Side-chain changes in an antibody Fv designed against a Sphingobacteriaceae protein

Target, a type I restriction modification DNA specificity domain-containing protein from a Sphingobacteriaceae bacterium: MLKNKIKTHKIGNKYNQPHFFILNRGRNSGKPSPDWYSNSFVFLADSDDECWHYYYLCQALWQGKYFHQLLIGSVIEFIRIDEFAMALHHANITISQNRADYEEMVGYFKQLDEHQAKLNKQIKLIHQVRQSMVYKMLHK

Starting Fv: VH: QVQLVQSGAELKKPGSSVKVSCKASGYTFNDYVFNWVKQAPGQGLEWIGRINPQNDNTHYNQDFKDKATLTVDKSTNTAYMELSSLRSEDTAVYYCARREPNSLDDWGQGTLVTVSS VL: DIQMTQSPSTLSASVGDRVTITCKASENDYSYFSWYQQKPGKAPKLLIYGTSSLETGVPSRFSGSGSGTDFTLTISSLQPDDFATYYCGQYHFVKTTFGQGTKVEVK

The site spans a loop (Pro34 to Tyr37), strand residues His19 and Phe20, an aromatic patch (Trp52, Tyr55, Tyr56) and a highly charged helical surface from Tyr102 to Leu125. Binder residues always carry a VH or VL label, and unlabelled residues are the target's. Numbering is sequential along each chain rather than by an antibody scheme. All structures and outcomes are computed predictions, not laboratory measurements. Each variant is built on, and compared with, the best design so far.

(1) Together, VH T58H, VL G50R and VL K95P are expected to reduce affinity greatly. Originally, VL Lys95 in CDR-L3 lies against Trp52, while VH Thr58 and VL Gly50 only graze His19 and Glu114, respectively. The variant cannot be placed reliably on the target. Proline may distort CDR-L3, or arginine may crowd the helix, but these effects cannot be separated.

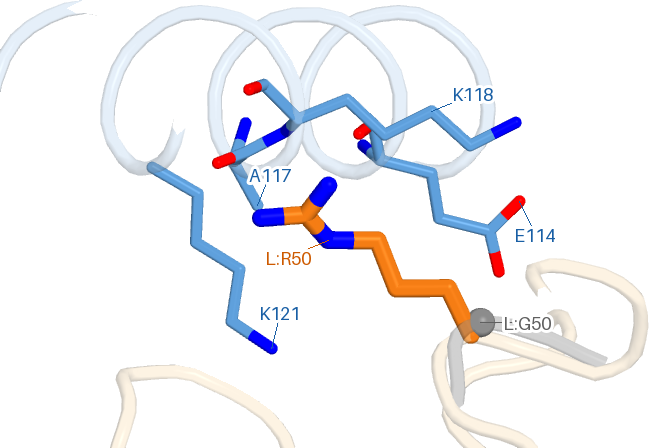
VL G50R near Glu114, Ala117, Lys118 and Lys121, overlaid on the earlier pose, with the old residue gray, the new orange and the target's residues blue. These views use one predicted model apiece and draw its polar contacts as dashes; the text follows the consensus of the predictions, so the two can differ.

(2) A large reduction in affinity is expected from VH S103D, VL Y30N and VL G50K. VL Tyr30 in CDR-L1 had covered Tyr56 and Val106, whereas the other two positions made little or no contact. No dependable binding mode emerges, so either the lost ring or the added charges could be responsible.

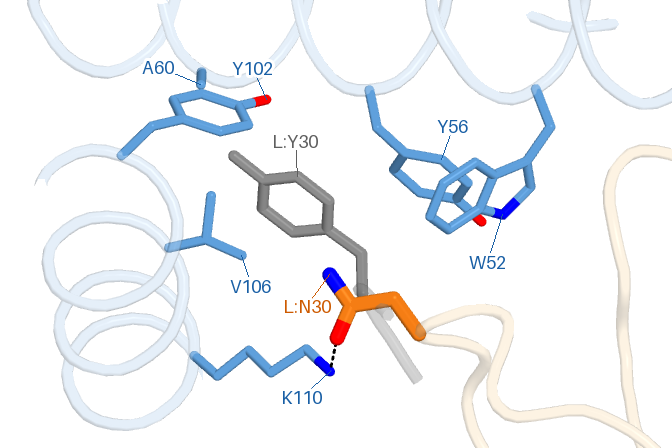
VL Y30N with Trp52, Tyr56, Val106 and Lys110.

(3) Combining VH D56G, VL F93G and VL K95Y is expected to reduce affinity sharply. VL Phe93 had nestled among Phe20, Pro34, Cys51, Trp52 and Tyr55, and glycine would leave that hydrophobic pocket empty. This is a plausible cause, although the variant's placement is uncertain and the other changes alter residues that met Lys14 and Trp52.

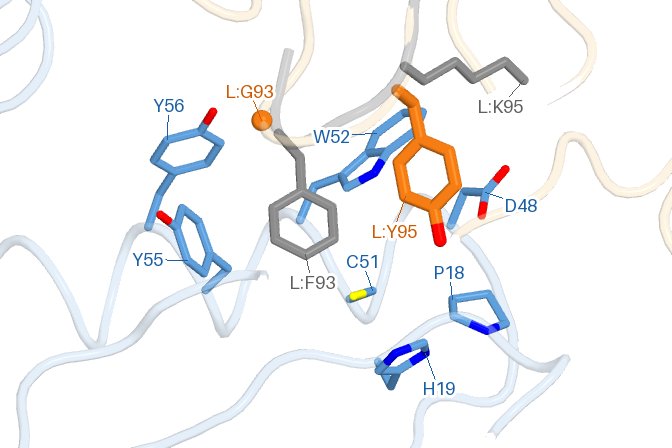
VL F93G and VL K95Y overlaid on the earlier pose, near Cys51, Trp52, Tyr55 and Tyr56.

(4) With VH R50K and VH S103R, expected affinity is much reduced. VH Arg50 in CDR-H2 had formed a salt bridge with Asp35, and VH Ser103 in CDR-H3 had no consistent partner. Lysine keeps the charge but lacks arginine's broad hydrogen-bonding group, while a new arginine could disturb CDR-H3. The modelled complex is too uncertain to distinguish these explanations.

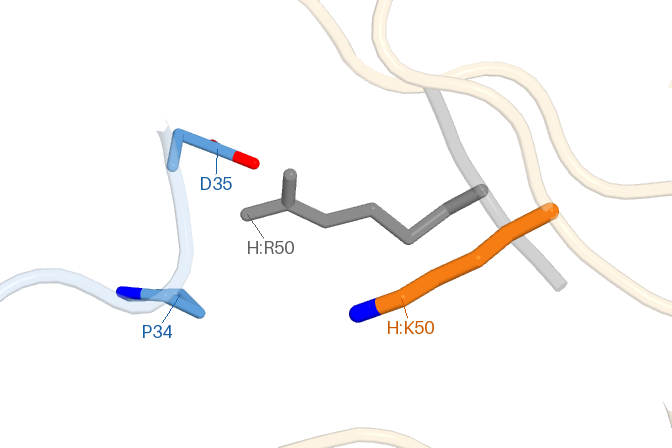
VH R50K beside Pro34 and Asp35.

(5) VL Y32N alone is expected to reduce affinity greatly. This CDR-L1 tyrosine had rested on Lys110, Asp113 and Glu114 and hydrogen-bonded to Asp113. With asparagine, the Fv finds no convincing position, probably because the short amide cannot cover the helix as a ring does. The starting Fv remains the best design so far.

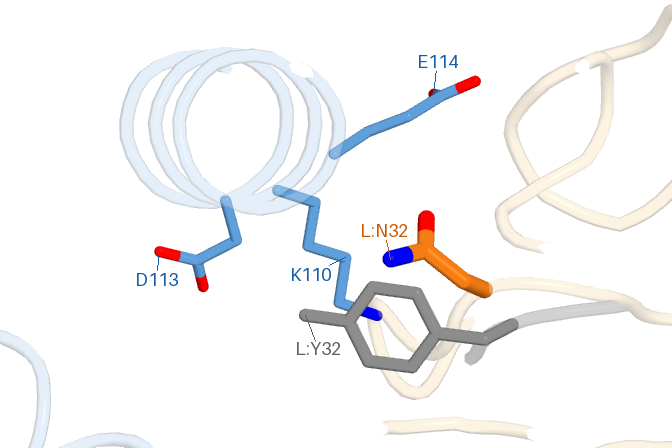
VL Y32N with Lys110, Asp113 and Glu114.

(6) The pair VH Y32H and VH N55Y is expected to enhance affinity, and both changes are carried forward. In CDR-H2, VH Asn55 only brushed Asp35 and Trp36; tyrosine lies against both and makes a backbone hydrogen bond to Trp36. In CDR-H1, VH His32 gives up a marginal contact with Lys124. Elsewhere, VH Asp56 gains a salt bridge to Lys14. Fuller coverage of the target loop may help, but neither change is tested alone here.

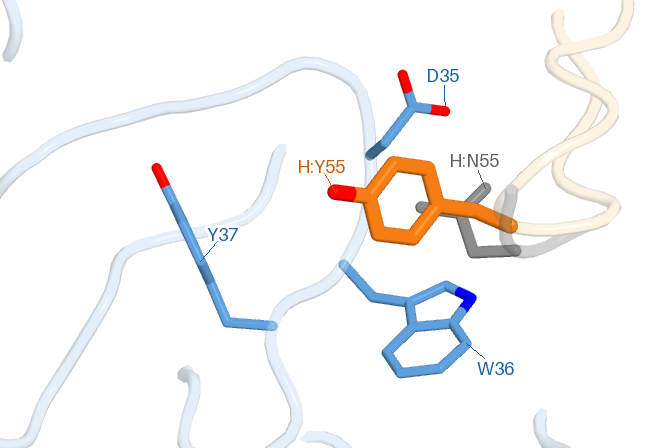
VH N55Y beside Asp35, Trp36 and Tyr37.

(7) VH N102Y is expected to enhance affinity and is retained. The CDR-H3 asparagine had no lasting contact, whereas tyrosine reaches Asp113 and Ala117. Alanine's small side chain probably leaves room for a ring to settle on the helix. Nearby, VL Tyr49 gains contact with Lys118, and VL Thr51 hydrogen-bonds to Glu114.

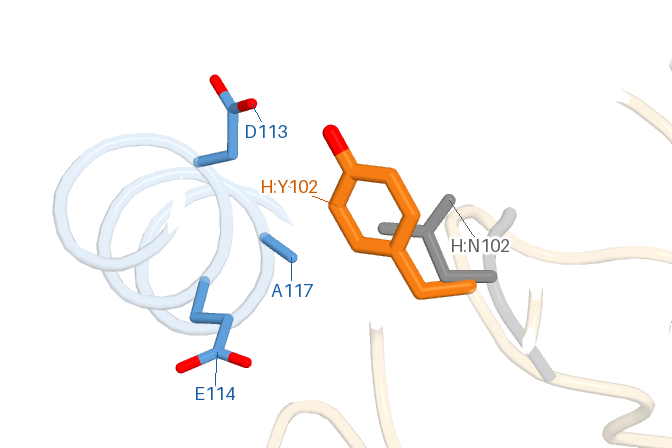
VH N102Y with Asp113, Glu114 and Ala117.

(8) Expected affinity is about the same after VH N57R, VL Y30N and VL Y49I, which are not kept. VH Arg57 preserves the asparagine's hydrogen bond to the Pro34 backbone and adds a salt bridge to Asp35 and contacts with His19 and Phe21. However, VL Asn30 trades packing against Trp52, Tyr56 and Val106 for a backbone hydrogen bond to Lys110, and framework VL Ile49 largely withdraws from Lys118 and Lys121. Gains and losses may cancel.

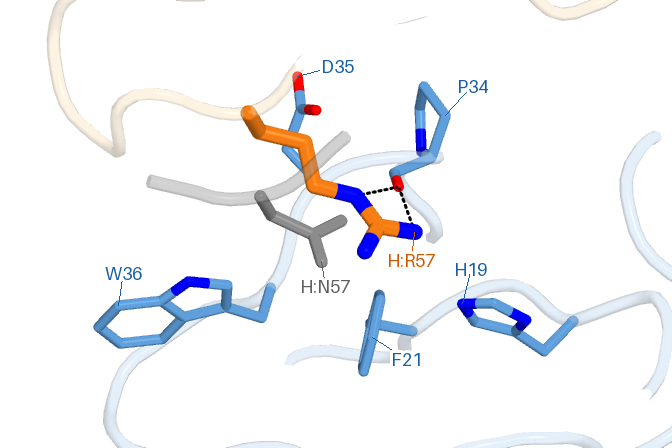
VH N57R among His19, Phe21, Pro34, Asp35 and Trp36.

(9) For VL Y32P, the expectation is a severe reduction in affinity. Proline offers neither the ring that lay across Lys110, Asp113 and Glu114 nor the hydroxyl, and it may also bend CDR-L1. As with asparagine, no reliable complex is predicted, suggesting that this position needs a large, flat side chain.

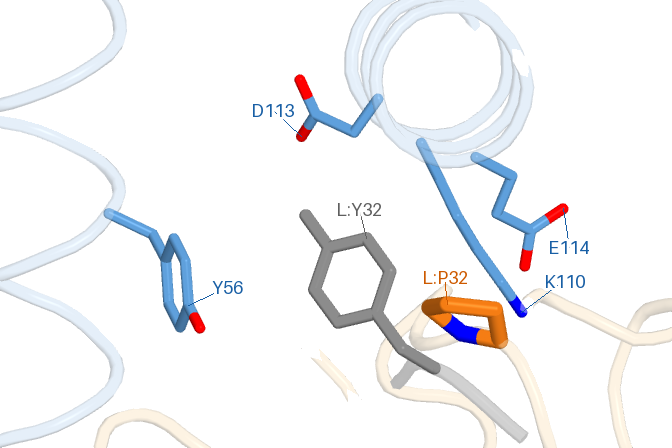
VL Y32P overlaid on the earlier pose, with Tyr56, Lys110, Asp113 and Glu114.

(10) VH D56S, VH N57V and VL G50S are expected to reduce affinity greatly and are discarded. VH Ser56 loses the backbone hydrogen bond to Lys14. VH Val57 touches Asp35 and Trp36 but cannot replace the side-chain bond to the Pro34 backbone, and neighbouring VH Tyr55 loses its bond to Trp36. VL Ser50 gains contact with Glu114. The loss of hydrogen bonds across CDR-H2 is a likely explanation.

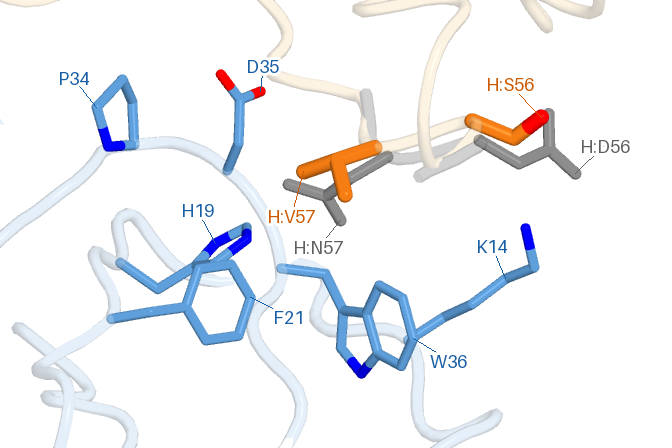
VH N57V and VH D56S near Lys14, Pro34, Asp35 and Trp36.

(11) Introducing VH N57S, VH H59W and VL D29K is expected to enhance affinity, and all three join the best design so far. VH Ser57 hydrogen-bonds to Asp35 instead of Pro34. VH Trp59 keeps the histidine's contact with His19 and bond to the Pro34 backbone, and also presses against that proline. In CDR-L1, VL Asp29 had touched Trp52 and paired with Arg99 but sat near the like-charged Glu103; lysine forms a salt bridge with Glu103 instead. Both closer packing and relief of repulsion may contribute.

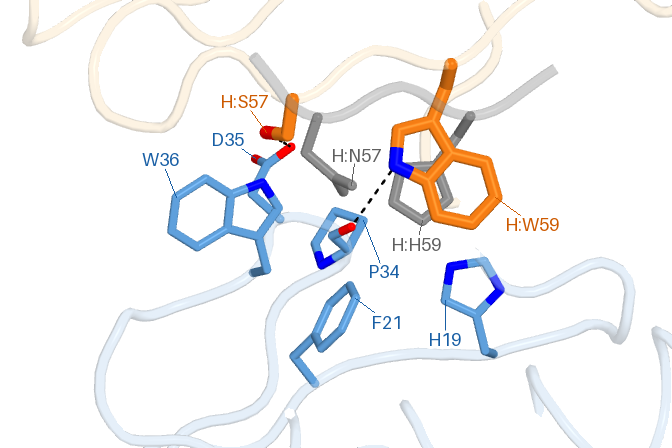
VH N57S and VH H59W with His19, Phe21, Pro34, Asp35 and Trp36.

(12) The combination of VH R50K, VH Y55N and VL S31W is expected to reduce affinity and is not kept. VH Lys50 still pairs with Asp35, and VH Asn55 holds Trp36 but releases Asp35 and Tyr37. VL Trp31 loses the serine's backbone hydrogen bond to Lys110, while VH Tyr102 leaves Asp113 and Ala117. The bulky tryptophan or the shorter lysine may shift the Fv on the target.

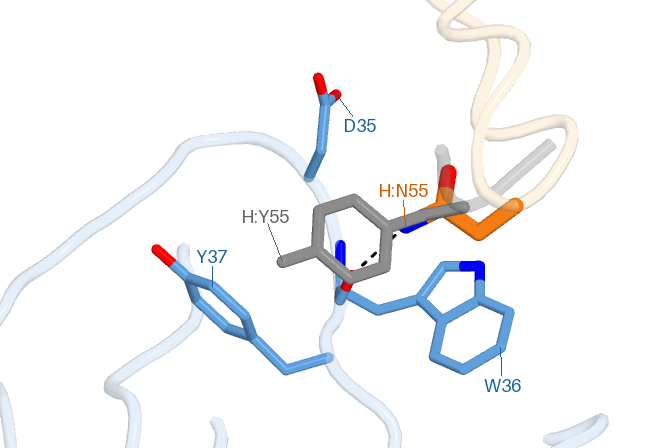
VH Y55N beside Asp35, Trp36 and Tyr37.

(13) VL Y30F leaves expected affinity essentially unchanged, so tyrosine stays. Phenylalanine still covers Tyr56 and Val106 and also meets Lys110, suggesting that the hydroxyl adds little. VL Lys29 switches its salt bridge from Glu103 to Asp49.

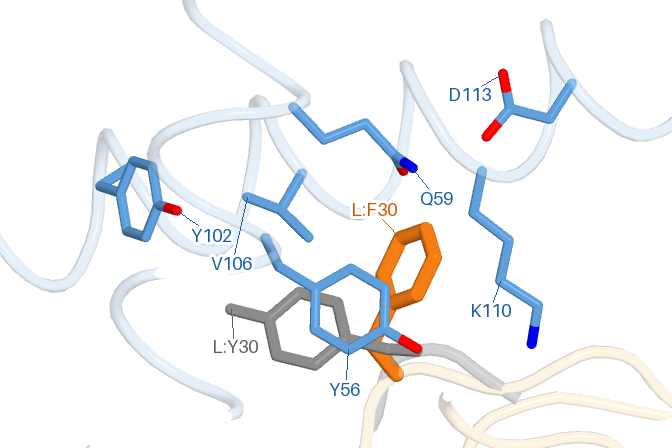
VL Y30F with Tyr56, Tyr102, Val106 and Lys110.

(14) VH N52P, VH Y102W and VL Y32F are expected to have little net effect on affinity and are not adopted. VH Pro52 touches Asp35 without the asparagine's hydrogen bond. VH Trp102 keeps Asp113 and Ala117 and extends to Glu114. VL Phe32 loses the hydrogen bond to Asp113 but lies across Lys110, Asp113 and Glu114. Its ring therefore seems more important than the hydroxyl, although the tryptophan could mask a loss.

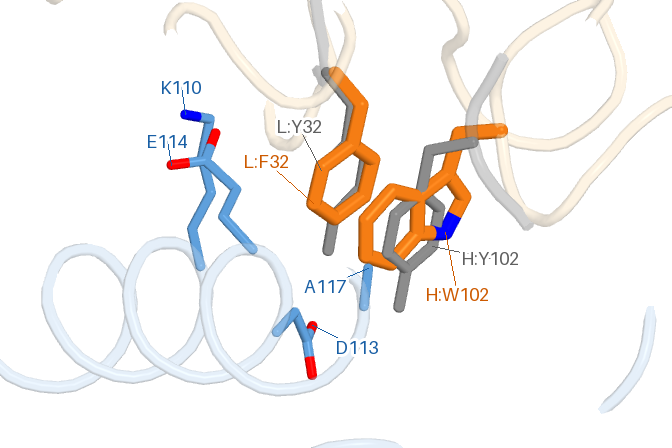
VL Y32F and VH Y102W with Lys110, Asp113, Glu114 and Ala117.

(15) With VL Y30V, affinity is expected to hold steady, and the change is not retained. Valine gives up Tyr56 and Val106 for a backbone hydrogen bond to Lys110, while VL Ser31 bonds to Tyr56. VH Tyr102 also loses its helix contacts. The contacts do not readily explain why these losses are tolerated.

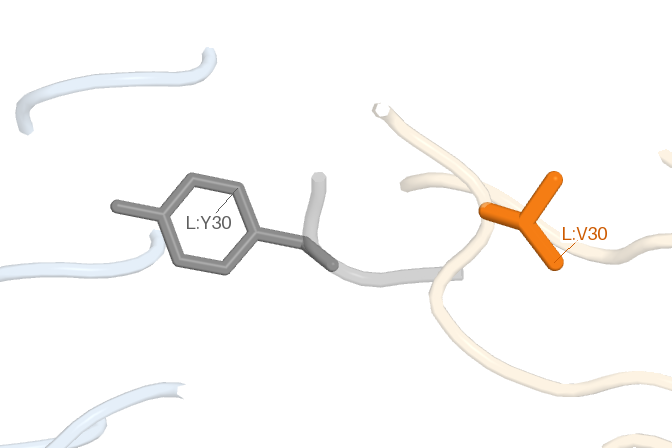
VL Y30V, with the earlier binder overlaid on the new pose and no target residue near enough to draw.

(16) The reversion VH Y55N makes no appreciable difference to expected affinity, and tyrosine is kept. Asparagine gives up Asp35 and Tyr37 but still touches Trp36 and hydrogen-bonds to its backbone. The ring thus appears dispensable in this background, which cautions against crediting it for variant 6 and points to the other changes in variant 12.

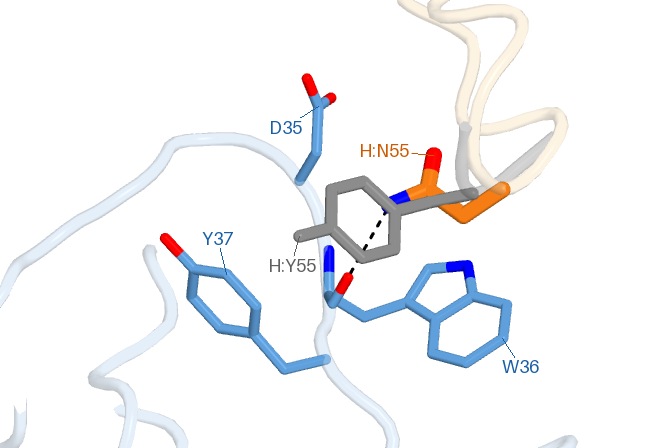
VH Y55N with Asp35, Trp36 and Tyr37.

The best design overall is variant 11, whose predicted affinity is greatly enhanced over the start. It carries VH Y32H, N55Y, N57S, H59W and N102Y, together with VL D29K.

Final Fv: VH: QVQLVQSGAELKKPGSSVKVSCKASGYTFNDHVFNWVKQAPGQGLEWIGRINPQYDSTWYNQDFKDKATLTVDKSTNTAYMELSSLRSEDTAVYYCARREPYSLDDWGQGTLVTVSS VL: DIQMTQSPSTLSASVGDRVTITCKASENKYSYFSWYQQKPGKAPKLLIYGTSSLETGVPSRFSGSGSGTDFTLTISSLQPDDFATYYCGQYHFVKTTFGQGTKVEVK

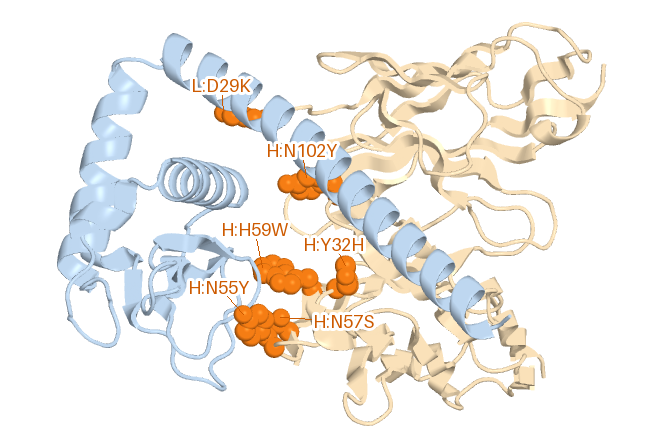
The whole final complex, with the target pale blue, the binder pale orange and side chains that differ from the start as orange spheres.

On the helical surfaces, the predictions favor aromatic side chains. The clearest cases are VL Tyr32 over Asp113 and Glu114, and VH Tyr102 over Asp113 and Ala117, each supported by single changes. VL Phe93 fills the pocket by Trp52 and Tyr55, though it is tested only in combination. At the Pro34 to Tyr37 loop, the favored arrangement surrounds Asp35 with positive VH Arg50 and polar VH Asn52 and VH Ser57, with VH Trp59 against His19 and Pro34. Complementary charges complete the interface: VL Lys29 faces Glu103 or Asp49, while the unvaried VH Glu100, VH Asp105 and VL Glu55 meet Lys124 or Lys121.

VL position 30 and VH position 55 tolerate smaller residues. The predictions argue most directly against asparagine or proline at VL position 32. On weaker evidence from combined changes, they also disfavor glycine at VL position 93, long basic residues at VL position 50, tryptophan at VL position 31, valine at VH position 57, lysine at VH position 50 and a charge at VH position 103.